# Covering a Greasy Patch with a Polar Rim: Antibody Designs Against a BON Domain

Some protein surfaces ask a binder for two things at once. The patch targeted here, on a BON domain-containing protein from a Dehalococcoidia bacterium, has exposed greasy side chains that need cover, ringed by polar and charged groups that need partners. The binder is an antibody Fv, a heavy and a light variable domain. All structures here are computed models, and every verdict on stronger, weaker or unchanged binding is likewise a calculation, not a measurement.

Target sequence: MLEVEIRVMGHVNRDWSNMFGDLAITHKMDGSTTLSGSVRDQSELRGVLSALADLGLDLISVNTKTKSNANILHEGGD

Starting antibody, heavy then light chain: VH: EVQLLESGGGLVQPGGSLRLSCAASGFTLRPSYMGWVRQAPGKGLEWVSSINNHTGRTYYADSVKGRFTISRDNSKNTLYLQMNSLRAEDTAVYYCAKVVFTRDDAWVDYWGQGTLVTVSS VL: DIQMTQSPSSLSASVGDRVTITCRASQYIGNQLNWYQQKPGKAPKLLIYSTNKLQSGVPSRFSGSGSGTDFTLTISSLQPEDFATYYCQQSYSSAFTFGQGTKVEIK

Here is the predicted structure of the unmutated complex.
Amino acid sequence: MLEVEIRVMGHVNRDWSNMFGDLAITHKMDGSTTLSGSVRDQSELRGVLSALADLGLDLISVNTKTKSNANILHEGGD
Amino acid sequence: EVQLLESGGGLVQPGGSLRLSCAASGFTLRPSYMGWVRQAPGKGLEWVSSINNHTGRTYYADSVKGRFTISRDNSKNTLYLQMNSLRAEDTAVYYCAKVVFTRDDAWVDYWGQGTLVTVSS
Amino acid sequence: DIQMTQSPSSLSASVGDRVTITCRASQYIGNQLNWYQQKPGKAPKLLIYSTNKLQSGVPSRFSGSGSGTDFTLTISSLQPEDFATYYCQQSYSSAFTFGQGTKVEIK
């Protein structure tokens, strides 16, 4: 699993979350859109980016973080 | 020109399996959005399944979830529907559909001619 | 899922008649409503997308209107080739759904 945050210029239909890997879609007042959440792997990330490009949404940034093995809730707080 | 040609329909007993194929020409499956729409005899249209060929994400109607699997083979430019545990209510003409997505909307721009699946004892 | 209800389920009309078909969504769908025509033994054909935009090659006697939950397909002067079944379909959700269809028959 990869945690991703993708920012693009332009807006997209919020109710198509299934089209973008079940990512949360947030529209910003500056005309940009943030897609955030988890994808399975690099291949799905590249697919999401390809779909956004096909819609003509210019990429602003992509930030990724590998999720840890992390259904283990042993640490205290934060 | 865009063409969609379905095949693989036929007569099958309840509980059986079939695999439908949709050979596409005039475009590549990647990048595209595609699905399967069925129509029982004398009935309306039902959206069965779709795939985002960009991401590999799939959708299934509740009536087929767990029994049907949509897939594609980009090297053969072919979309598939694997249908397992077939029931009489799955009897229908199955259409392959190519979907246009824009930022704001979506619609089917090309349909195949359909392939008949009959599920009967 | 968003349910789409068409009215009427069928109608009889004569060549030259004005025909109106309605489609109601179970929730707000903006303008994301498409219309298809289907003749017996044939695949459906797109007529109108985004509520009121005619697909290339579709005659201007077809028009669409509406927004939100209530939508209308109008045929201003019915022609012999227009006797068919018409379906609305929403694309607001990625779980696309169709209306049950409206059969337009010769009187």
């Amino acid at each position: 699993m990869l945690e991703v945050e993708i920012r693009v210029m332009g807006h997209v239909n919020r109710d198509w979350s299934n089209m973008f890997g079940d990512l949360a879609i947030t529209h910003k007042m500056d005309g940009s859109t943030t897609l955030s959440g988890s994808v399975r792997d690099q291949s799905e990330l590249r697919g999401v980016l390809s779909a956004l490009a096909d819609l003509g949404l210019d990429l602003i940034s992509v930030n990724t973080k590998t999720k840890s093995n992390a259904n283990i809730l042993h640490e205290g707080g934060d | 020109e865009v063409q969609l040609l379905e095949s693989g329909g036929g007569l099958v007993q309840p509980g059986g399996s079939l695999r439908l194929s949709c050979a596409a020409s005039g475009f590549t499956l990647r990048p595209s959005y595609m699905g399967w729409v069925r129509q029982a005899p004398g009935k309306g249209l039902e959206w069965v399944s779709s795939i985002n060929n960009h991401t590999g994400r799939t959708y299934y109607a509740d009536s087929v979830k767990g029994r049907f699997t949509i897939s594609r083979d980009n090297s053969k430019n072919t979309l598939y529907l694997q249908m397992n545990s077939l029931r009489a209510e799955d009897t229908a003409v199955y259409y392959c559909a190519k979907v246009v997505f824009t930022r704001d909307d979506a619609w089917v721009d090309y349909w195949g001619q359909g392939t008949l699946v009959t599920v009967s004892s | 899922d968003i349910q789409m209800t068409q009215s009427p389920s069928s109608l009889s009309a004569s060549v030259g008649d004005r025909v109106t078909i309605t489609c109601r969504a179970s929730q707000y769908i903006g303008n994301q409503l498409n219309w298809y025509q289907q003749k017996p033994g044939k695949a459906p054909k797109l007529l109108i997308y985004s509520t009121n935009k005619l697909q290339s090659g579709v005659p201007s006697r077809f028009s669409g209107s509406g927004s939100g939950t209530d939508f209308t397909l109008t045929i201003s002067s019915l022609q012999p080739e227009d006797f068919a079944t018409y379906y609305c379909q929403q694309s607001y959700s990625s779980a696309f759904t169709f209306g049950q269809g409206t059969k337009v028959e010769i009187k």

Residues are numbered sequentially along each chain, not by an antibody scheme. On the target, W16, M19, F20, V48, L55 and L57 supply the greasy surface. N13, D15, N18, S50 and D54 supply polar groups, and D22, R40 and E44 add charge at one edge. In the starting model, heavy CDR-H2 and CDR-H3 make most of the contacts, and the light chain adds hydrogen bonds to N13 and N18.

## Heavy R57Y with light Y92W

The first design changed two residues. In CDR-H2, heavy R57 formed salt bridges with target D22 and E44, near the like charge of R40, and its side chain hydrogen-bonded to the backbone of G21. In CDR-L3, light Y92 only grazed N13, D15 and W16.

The pair is predicted to be severely damaging, so the starting antibody remained the parent sequence. The model gave no dependable placement for either new residue. Tryptophan's extra bulk may have been hard to fit, but the two mutations can't be separated.

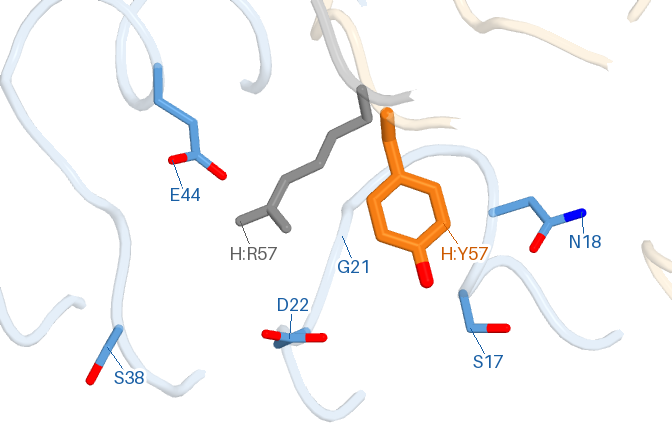
Heavy R57Y, with the old arginine in gray, the new tyrosine in orange and target residues including G21, D22 and E44 in blue. In every panel, a dashed line is a polar contact in that particular model; the description keeps to bonds found in a majority of the models.

## Heavy N52F with heavy D104T

Heavy N52, in CDR-H2, lay against target M19 and hydrogen-bonded to its backbone. Heavy D104, in CDR-H3, had slight contact with N13 and W16. This design replaced them with phenylalanine and threonine.

Together they are predicted to strengthen binding, and the design became the new parent sequence. Heavy F52 covered M19, F20 and A51, while the backbone of heavy T104 hydrogen-bonded to N13. Heavy R103 lost its bonds to N13 and L55, so the gain had a cost. A large aromatic ring probably suits this greasy surface better than asparagine, though the share owed to D104T is unknown.

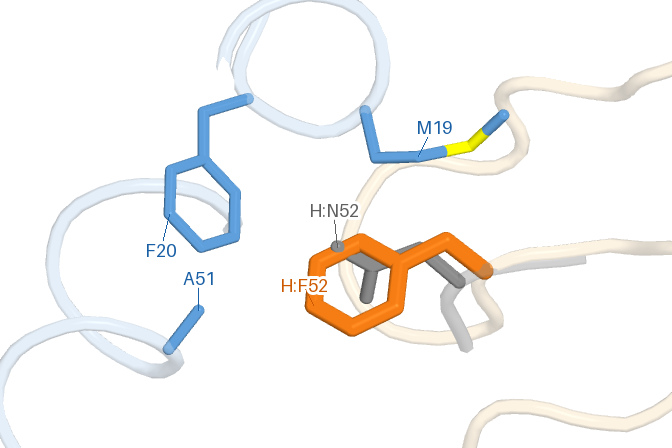
Heavy N52F beside target M19, F20 and A51.

## Heavy F101N with heavy R103G

Both positions are in CDR-H3. Heavy F101 sat against target W16 and L55. Heavy R103 covered L57, and its side chain hydrogen-bonded to the backbone of H11. The mutations put asparagine at 101 and glycine at 103.

Binding is predicted to weaken greatly, and the parent sequence stayed in place. Neither new residue had a reliable position in the model. Polar asparagine is a poor match for W16 and L55, and glycine has no side chain to cover L57; either loss could contribute.

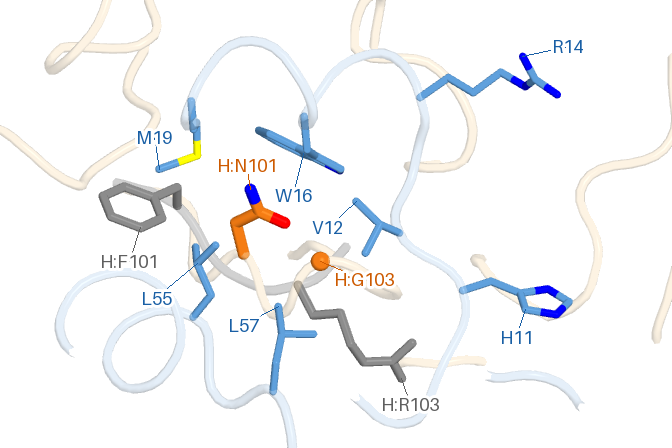
Heavy F101N and R103G, with target residues including H11, W16, L55 and L57.

## Heavy R57Y, F101N and R103G

This design combined the previous pair with tyrosine at heavy 57. In the parent sequence, heavy R57 touched target M19 and G21 and kept its salt bridges with D22 and E44. Heavy F101 and R103 had the W16, L55, L57 and H11 contacts just described.

The triple is predicted to be highly damaging, and it was not carried forward. Again the model offered no trustworthy contacts. Whatever tyrosine did at 57, it did not rescue the other two mutations, whose loss of greasy cover remains a plausible cause.

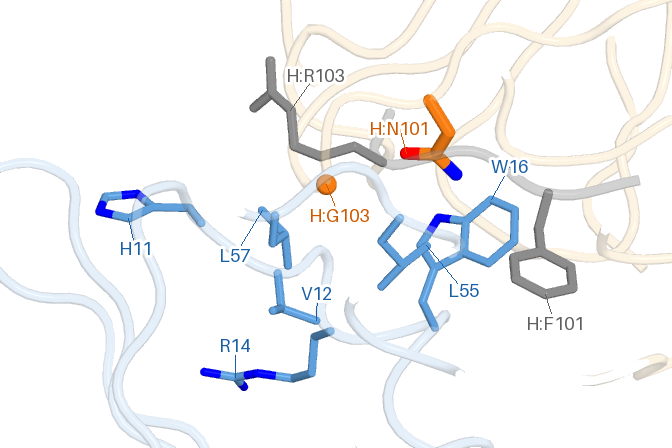
Heavy F101N and R103G in the triple mutant, near target H11, W16, L55 and L57.

## Heavy T55A with light S91G and S93F

Heavy T55, in CDR-H2, rested on target G47 and V48. Its side chain hydrogen-bonded to the backbone of M19, and its own backbone to R40. In CDR-L3, light S91 made a backbone hydrogen bond to W16, and light S93 skimmed D15 and W16. The new residues were alanine, glycine and phenylalanine.

A large loss of binding is predicted, leaving the parent sequence unchanged. No new contact could be read with confidence. Alanine cannot make threonine's side-chain hydrogen bond, which may have hurt, but three simultaneous mutations leave the blame open.

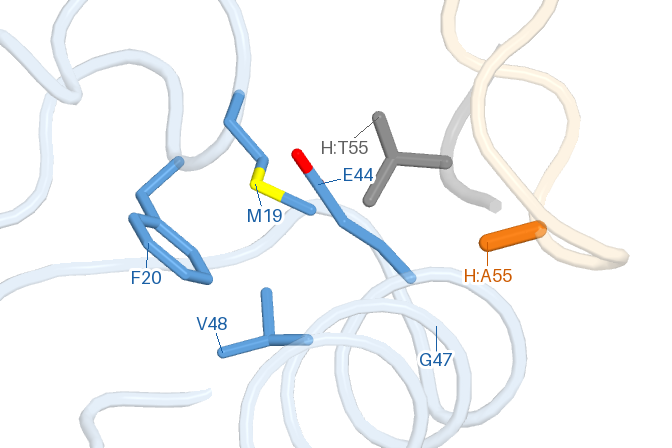
Heavy T55A, near target M19, G47 and V48.

## Heavy Y33N with heavy F101N

Heavy Y33, in CDR-H1, and heavy F101, in CDR-H3, both lay against target W16; F101 also reached L55. Each became asparagine.

The design is predicted to bind far more weakly than the parent sequence, which was kept. The interface was not modelled reliably. Exchanging two aromatic rings for small polar groups likely strips cover from W16, though their separate effects are unresolved.

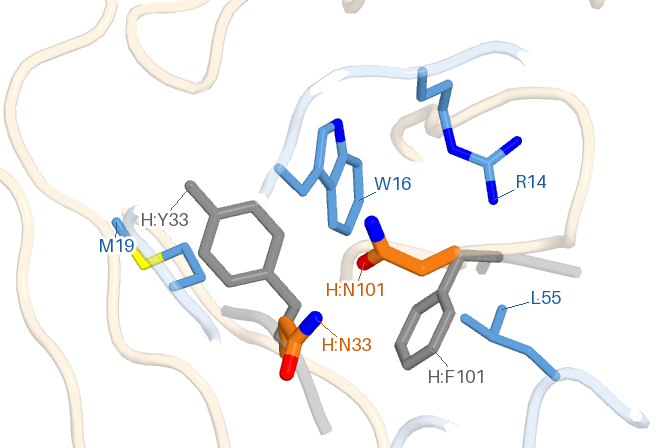
Heavy Y33N and F101N, laid onto the earlier design's pose, with target W16, M19 and L55.

## Heavy Y33N and V99I with light S94E

Here the Y33N mutation, at the residue touching target W16, was joined by two others. Heavy V99, in CDR-H3, just reached W16. Light S94, in CDR-L3, lay against W16 and M19 and hydrogen-bonded to N18.

The combination is predicted to be damaging, and the parent sequence was retained. The antibody settled in a different pose: light E94 now met H27, K28 and M29, heavy I99 brushed M29, and heavy N33 held no lasting contact. Glutamate's negative charge may favor the neighborhood of K28 over greasy M19, but the contacts don't show which mutation moved the antibody.

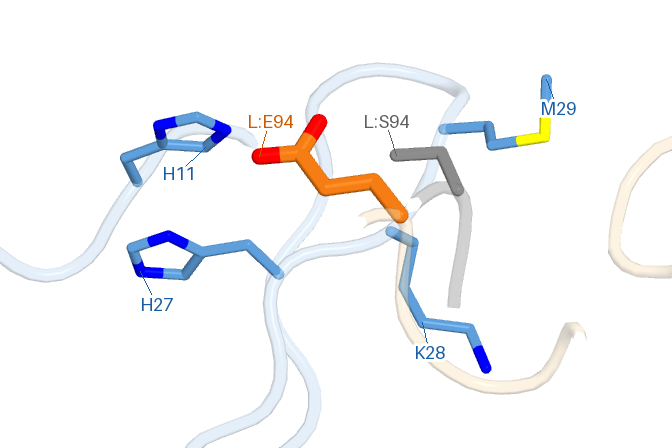
Light S94E, with the old binder laid onto the new pose, near target H27, K28 and M29.

## Light S93D with light S94F

Both residues are in CDR-L3. Light S93 had only marginal contact with target D15 and W16, whereas S94 touched W16 and M19 and hydrogen-bonded to N18. They became aspartate and phenylalanine.

This pair is predicted to weaken binding, so the parent sequence stood. The pose shifted. Light F94 still covered M19 but lost W16 and the N18 hydrogen bond, while D93 edged toward N18. Heavy F101 and R103 gained contacts as Y33, T55 and R57 lost some. Phenylalanine cannot replace serine's side-chain hydrogen bond, a possible part of the cost.

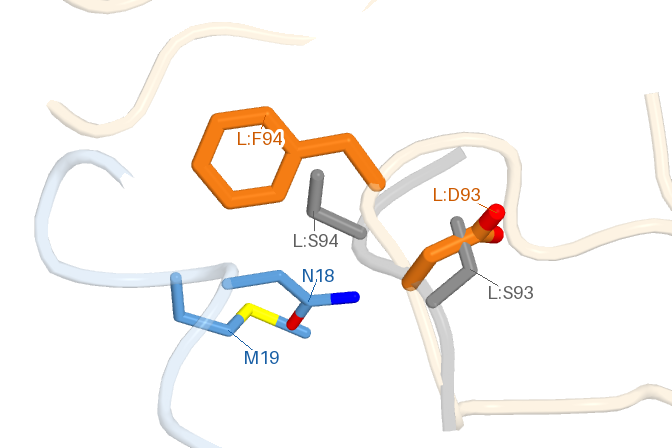
Light S93D and S94F, with the old binder laid onto the new pose, near target N18 and M19.

## Heavy R103G with light Y92S

Heavy R103 still covered target L57 and bonded to the backbone of H11. Light Y92 now lay along N13, R14 and D15, with a backbone-to-backbone hydrogen bond to D15. Glycine and serine took their places.

The result is predicted to be strongly damaging, and the parent sequence did not change. No stable picture of the new contacts emerged. Both replacements are smaller, so lost surface cover is a reasonable suspicion, without a way to divide it between them.

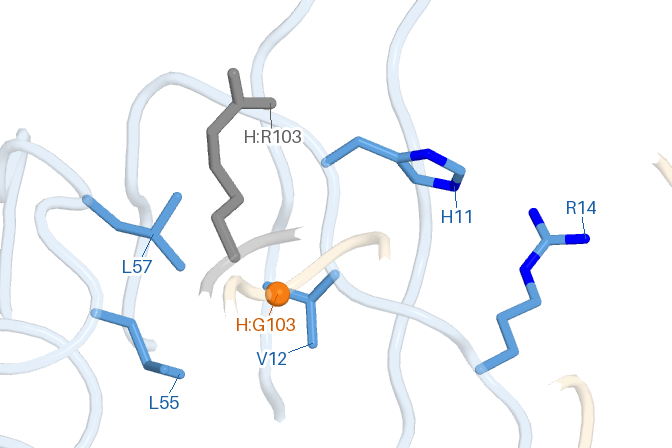
Heavy R103G, near target H11, L55 and L57.

## Heavy F101S with light S91T

Heavy F101 covered target W16 and L55, and light S91 supplied its backbone hydrogen bond to W16. This design placed serine at heavy 101 and threonine at light 91.

Binding is predicted to fall sharply; the parent sequence was kept. The model could not place the new side chains dependably. Serine is small and polar, a poor substitute for phenylalanine against greasy residues, although S91T may also have mattered.

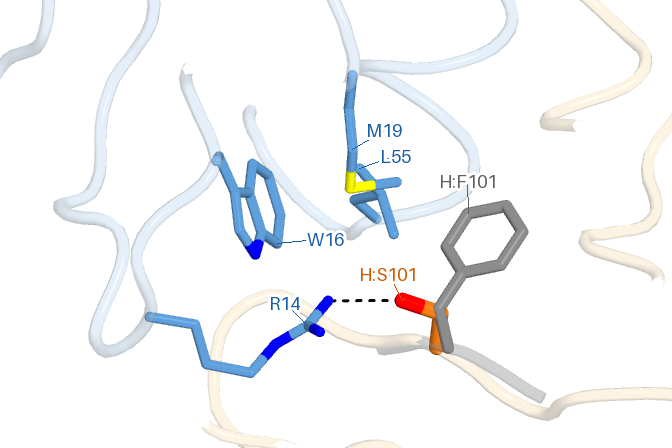
Heavy F101S, with target residues including W16, M19 and L55.

## Heavy R57Y and R103P with light Y92Q

Three contacts changed at once: heavy R57 with its D22 and E44 salt bridges, heavy R103 with its H11 bond and L57 contact, and light Y92 along target N13, R14 and D15. The replacements were tyrosine, proline and glutamine.

This set is predicted to be advantageous and became the parent sequence. Heavy Y57 lay on N18 and M19. Heavy P103 covered L55 and L57 and shared a backbone-to-backbone hydrogen bond with N13. Light Q92 hydrogen-bonded to N13 and D15 through its side chain, and to N13 and W16 through its backbone. Greasy proline plausibly suits the leucines and polar glutamine the rim, but no single mutation can claim the gain.

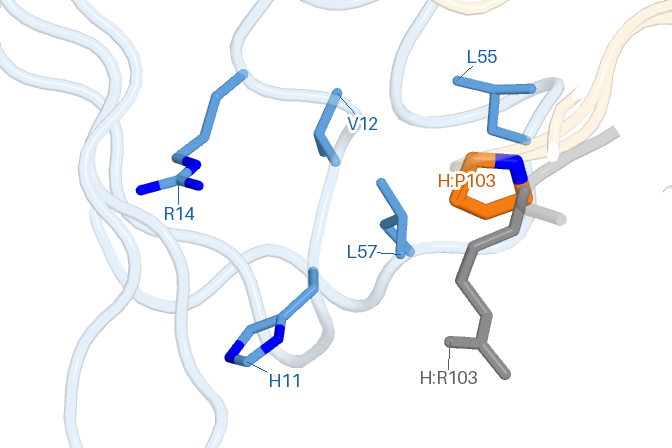
Heavy R103P, near target H11, L55 and L57.

## Heavy P31K with heavy T104D

Heavy P31, in CDR-H1, barely met target D54. Heavy T104, in CDR-H3, had light contact with H11, N13 and W16. Lysine and aspartate replaced them.

The pair is predicted to be tolerated, with binding about the same, and the parent sequence was not replaced. Heavy K31 formed a salt bridge with D54, as opposite charges can, while D104 had no lasting contact. Light Q32 gained a hydrogen bond to N13, but heavy F52, T55 and L/F-position 101 each gave up a greasy contact. The gains and losses may roughly cancel.

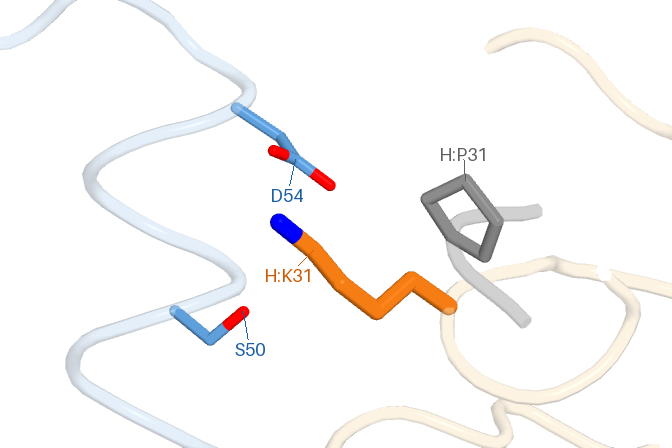
Heavy P31K, near target S50 and D54.

## Heavy P103G with light S94E

Heavy P103 covered target L55 and L57 and was tied to N13 through the backbone. Light S94 touched M19 and hydrogen-bonded to N18. The mutations introduced glycine and glutamate.

A severe loss is predicted, and the parent sequence remained. No contacts could be assigned with confidence. Glycine removes the greasy cover over the leucines, and glutamate brings charge close to M19; the design does not tell these effects apart.

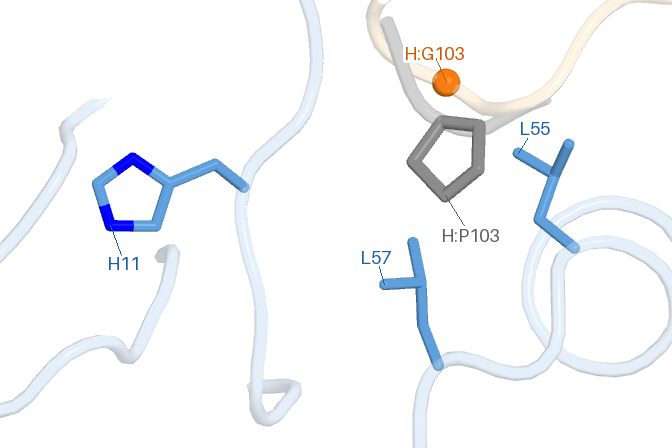
Heavy P103G, near target H11, L55 and L57.

## Heavy Y57E with light S93G

Heavy Y57 lay against target N18 and M19, and light S93 lightly touched W16. They became glutamate and glycine.

The design is predicted to be markedly damaging and was set aside in favor of the parent sequence. Its interface could not be modelled dependably. A negative charge is poorly matched to M19 and would sit near acidic E44, a likely problem, though S93G was changed too.

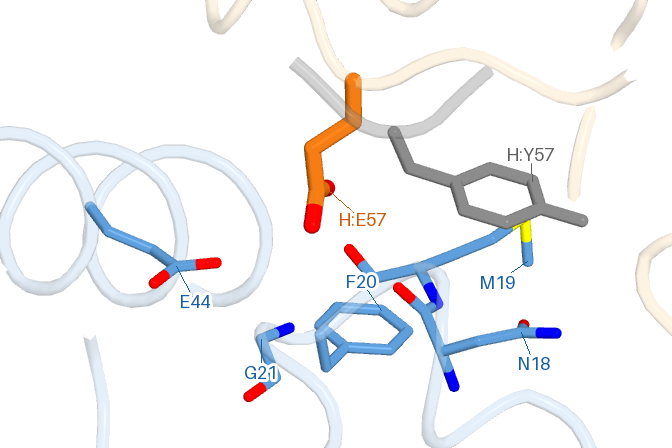
Heavy Y57E, laid onto the earlier design's pose, with target N18, M19 and E44.

## Heavy Y57R with heavy F101L

Heavy Y57 rested on target N18 and M19. Heavy F101 covered W16, M19, F20 and L55. This design returned arginine to 57 and put leucine at 101.

It is predicted to strengthen binding and became the new parent sequence. Heavy R57 regained salt bridges with D22 and E44, again near R40, while touching N18, M19 and G21. Heavy L101 kept W16 and M19 but gave up F20 and L55. The recovered charge pairs may help, and leucine preserves a greasy contact; their shares are unknown.

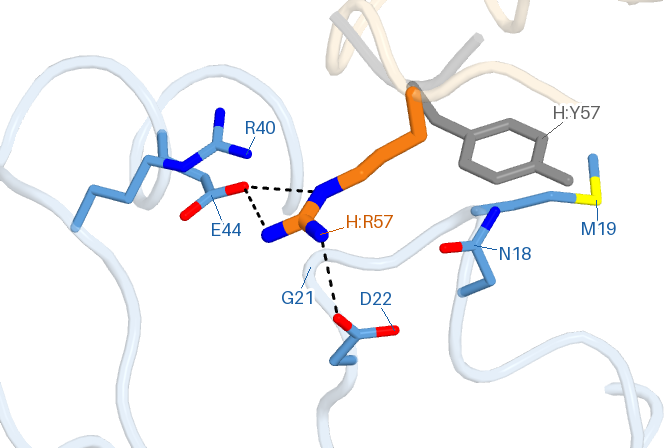
Heavy Y57R, near target M19, D22, R40 and E44.

## Heavy N53A with heavy R57Y

Heavy N53, in CDR-H2, had no lasting target contact. Heavy R57 held the salt bridges with target D22 and E44. Alanine and tyrosine replaced them.

The pair is predicted to be advantageous, and this design became the parent sequence. Heavy A53 also made no lasting contact, and Y57 returned to N18 and M19. Elsewhere, heavy H54 gained a hydrogen bond to S50, T55 touched M19, and L101 reached L55. Removing a positive charge near R40 may partly offset the lost salt bridges, but the contacts do not fully explain the gain.

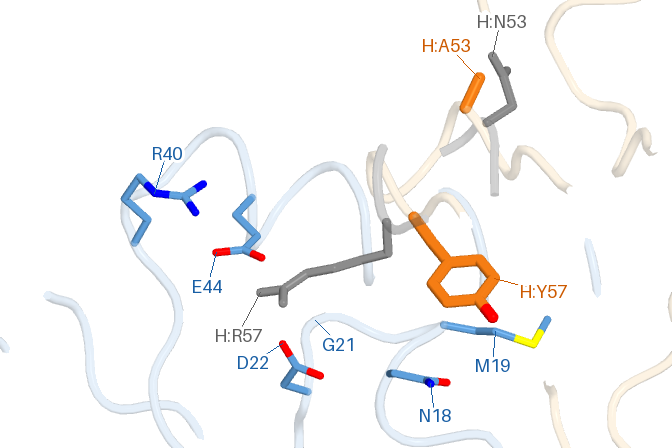
Heavy N53A and R57Y, near target N18, M19, D22, R40 and E44.

## Heavy P31N with heavy T104D

Heavy P31 hardly touched target D54. Heavy T104 covered H11 and V12, and its backbone hydrogen-bonded to N13. The new residues were asparagine and aspartate.

Binding is predicted to weaken, leaving the parent sequence in place. Heavy N31 met D54 no better than proline had, and D104 kept only faint contact with N13 and W16. Hydrogen bonds from heavy H54 to S50 and from light Q92's side chain to N13 also vanished. Charged aspartate may be less suited than threonine to lying beside V12, though P31N could contribute.

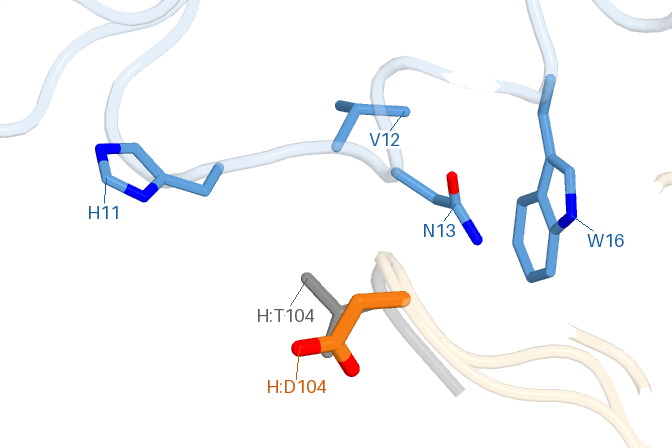
Heavy T104D, near target H11, V12, N13 and W16.

## The strongest predicted design

The best design overall is the one that introduced heavy N53A and R57Y. It is predicted to bind much more strongly than the starting antibody, from which it differs at heavy 52, 53, 57, 101, 103 and 104 and at light 92.

Final antibody, heavy then light chain: VH: EVQLLESGGGLVQPGGSLRLSCAASGFTLRPSYMGWVRQAPGKGLEWVSSIFAHTGYTYYADSVKGRFTISRDNSKNTLYLQMNSLRAEDTAVYYCAKVVLTPTDAWVDYWGQGTLVTVSS VL: DIQMTQSPSSLSASVGDRVTITCRASQYIGNQLNWYQQKPGKAPKLLIYSTNKLQSGVPSRFSGSGSGTDFTLTISSLQPEDFATYYCQQSQSSAFTFGQGTKVEIK

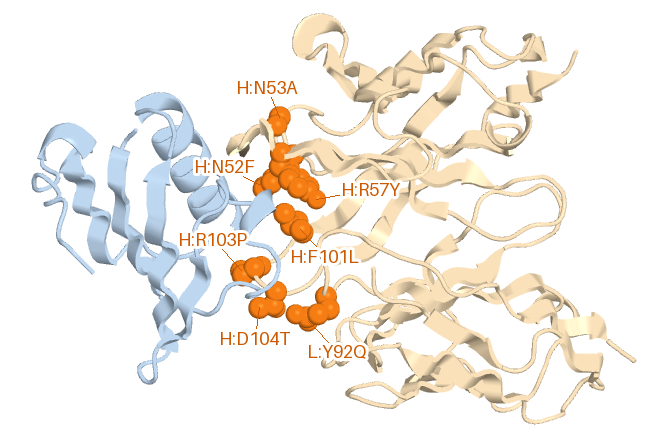
The whole final complex, with the target in pale blue, the binder in pale orange and the side chains that differ from the start as orange spheres.

## What this target wants from a binder

The predictions favor a greasy center. Heavy F52 covers target M19, F20 and A51, and heavy L101 covers W16, M19 and L55. Phenylalanine also served at 101, while every design with asparagine or serine there fell far behind. Heavy P103 suits L55 and L57; glycine at 103 appeared only in strongly weakened designs, always with other mutations. Heavy Y33 also belongs to this greasy contact, and both designs with asparagine there lost ground.

Around that center, the predictions favor polar groups that can hydrogen-bond. Light Q92 serves N13, D15 and W16, and light S94 serves N18; glutamate and phenylalanine at 94 came only with losses. Light S91 and heavy T55 are best left alone on present evidence, though neither was tested by itself. Heavy H54, never varied, bonds to S50 and D54.

Heavy 57 is more flexible. Tyrosine and arginine both appeared in improved designs, whereas glutamate accompanied a large loss. At heavy 104, threonine looks the safer choice: aspartate was tolerated beside K31, which paired with D54, but not beside N31. The main things to avoid are polar residues at heavy 101, glycine at heavy 103 and negative charge near M19. Because every design combined mutations, these are leanings to test one at a time.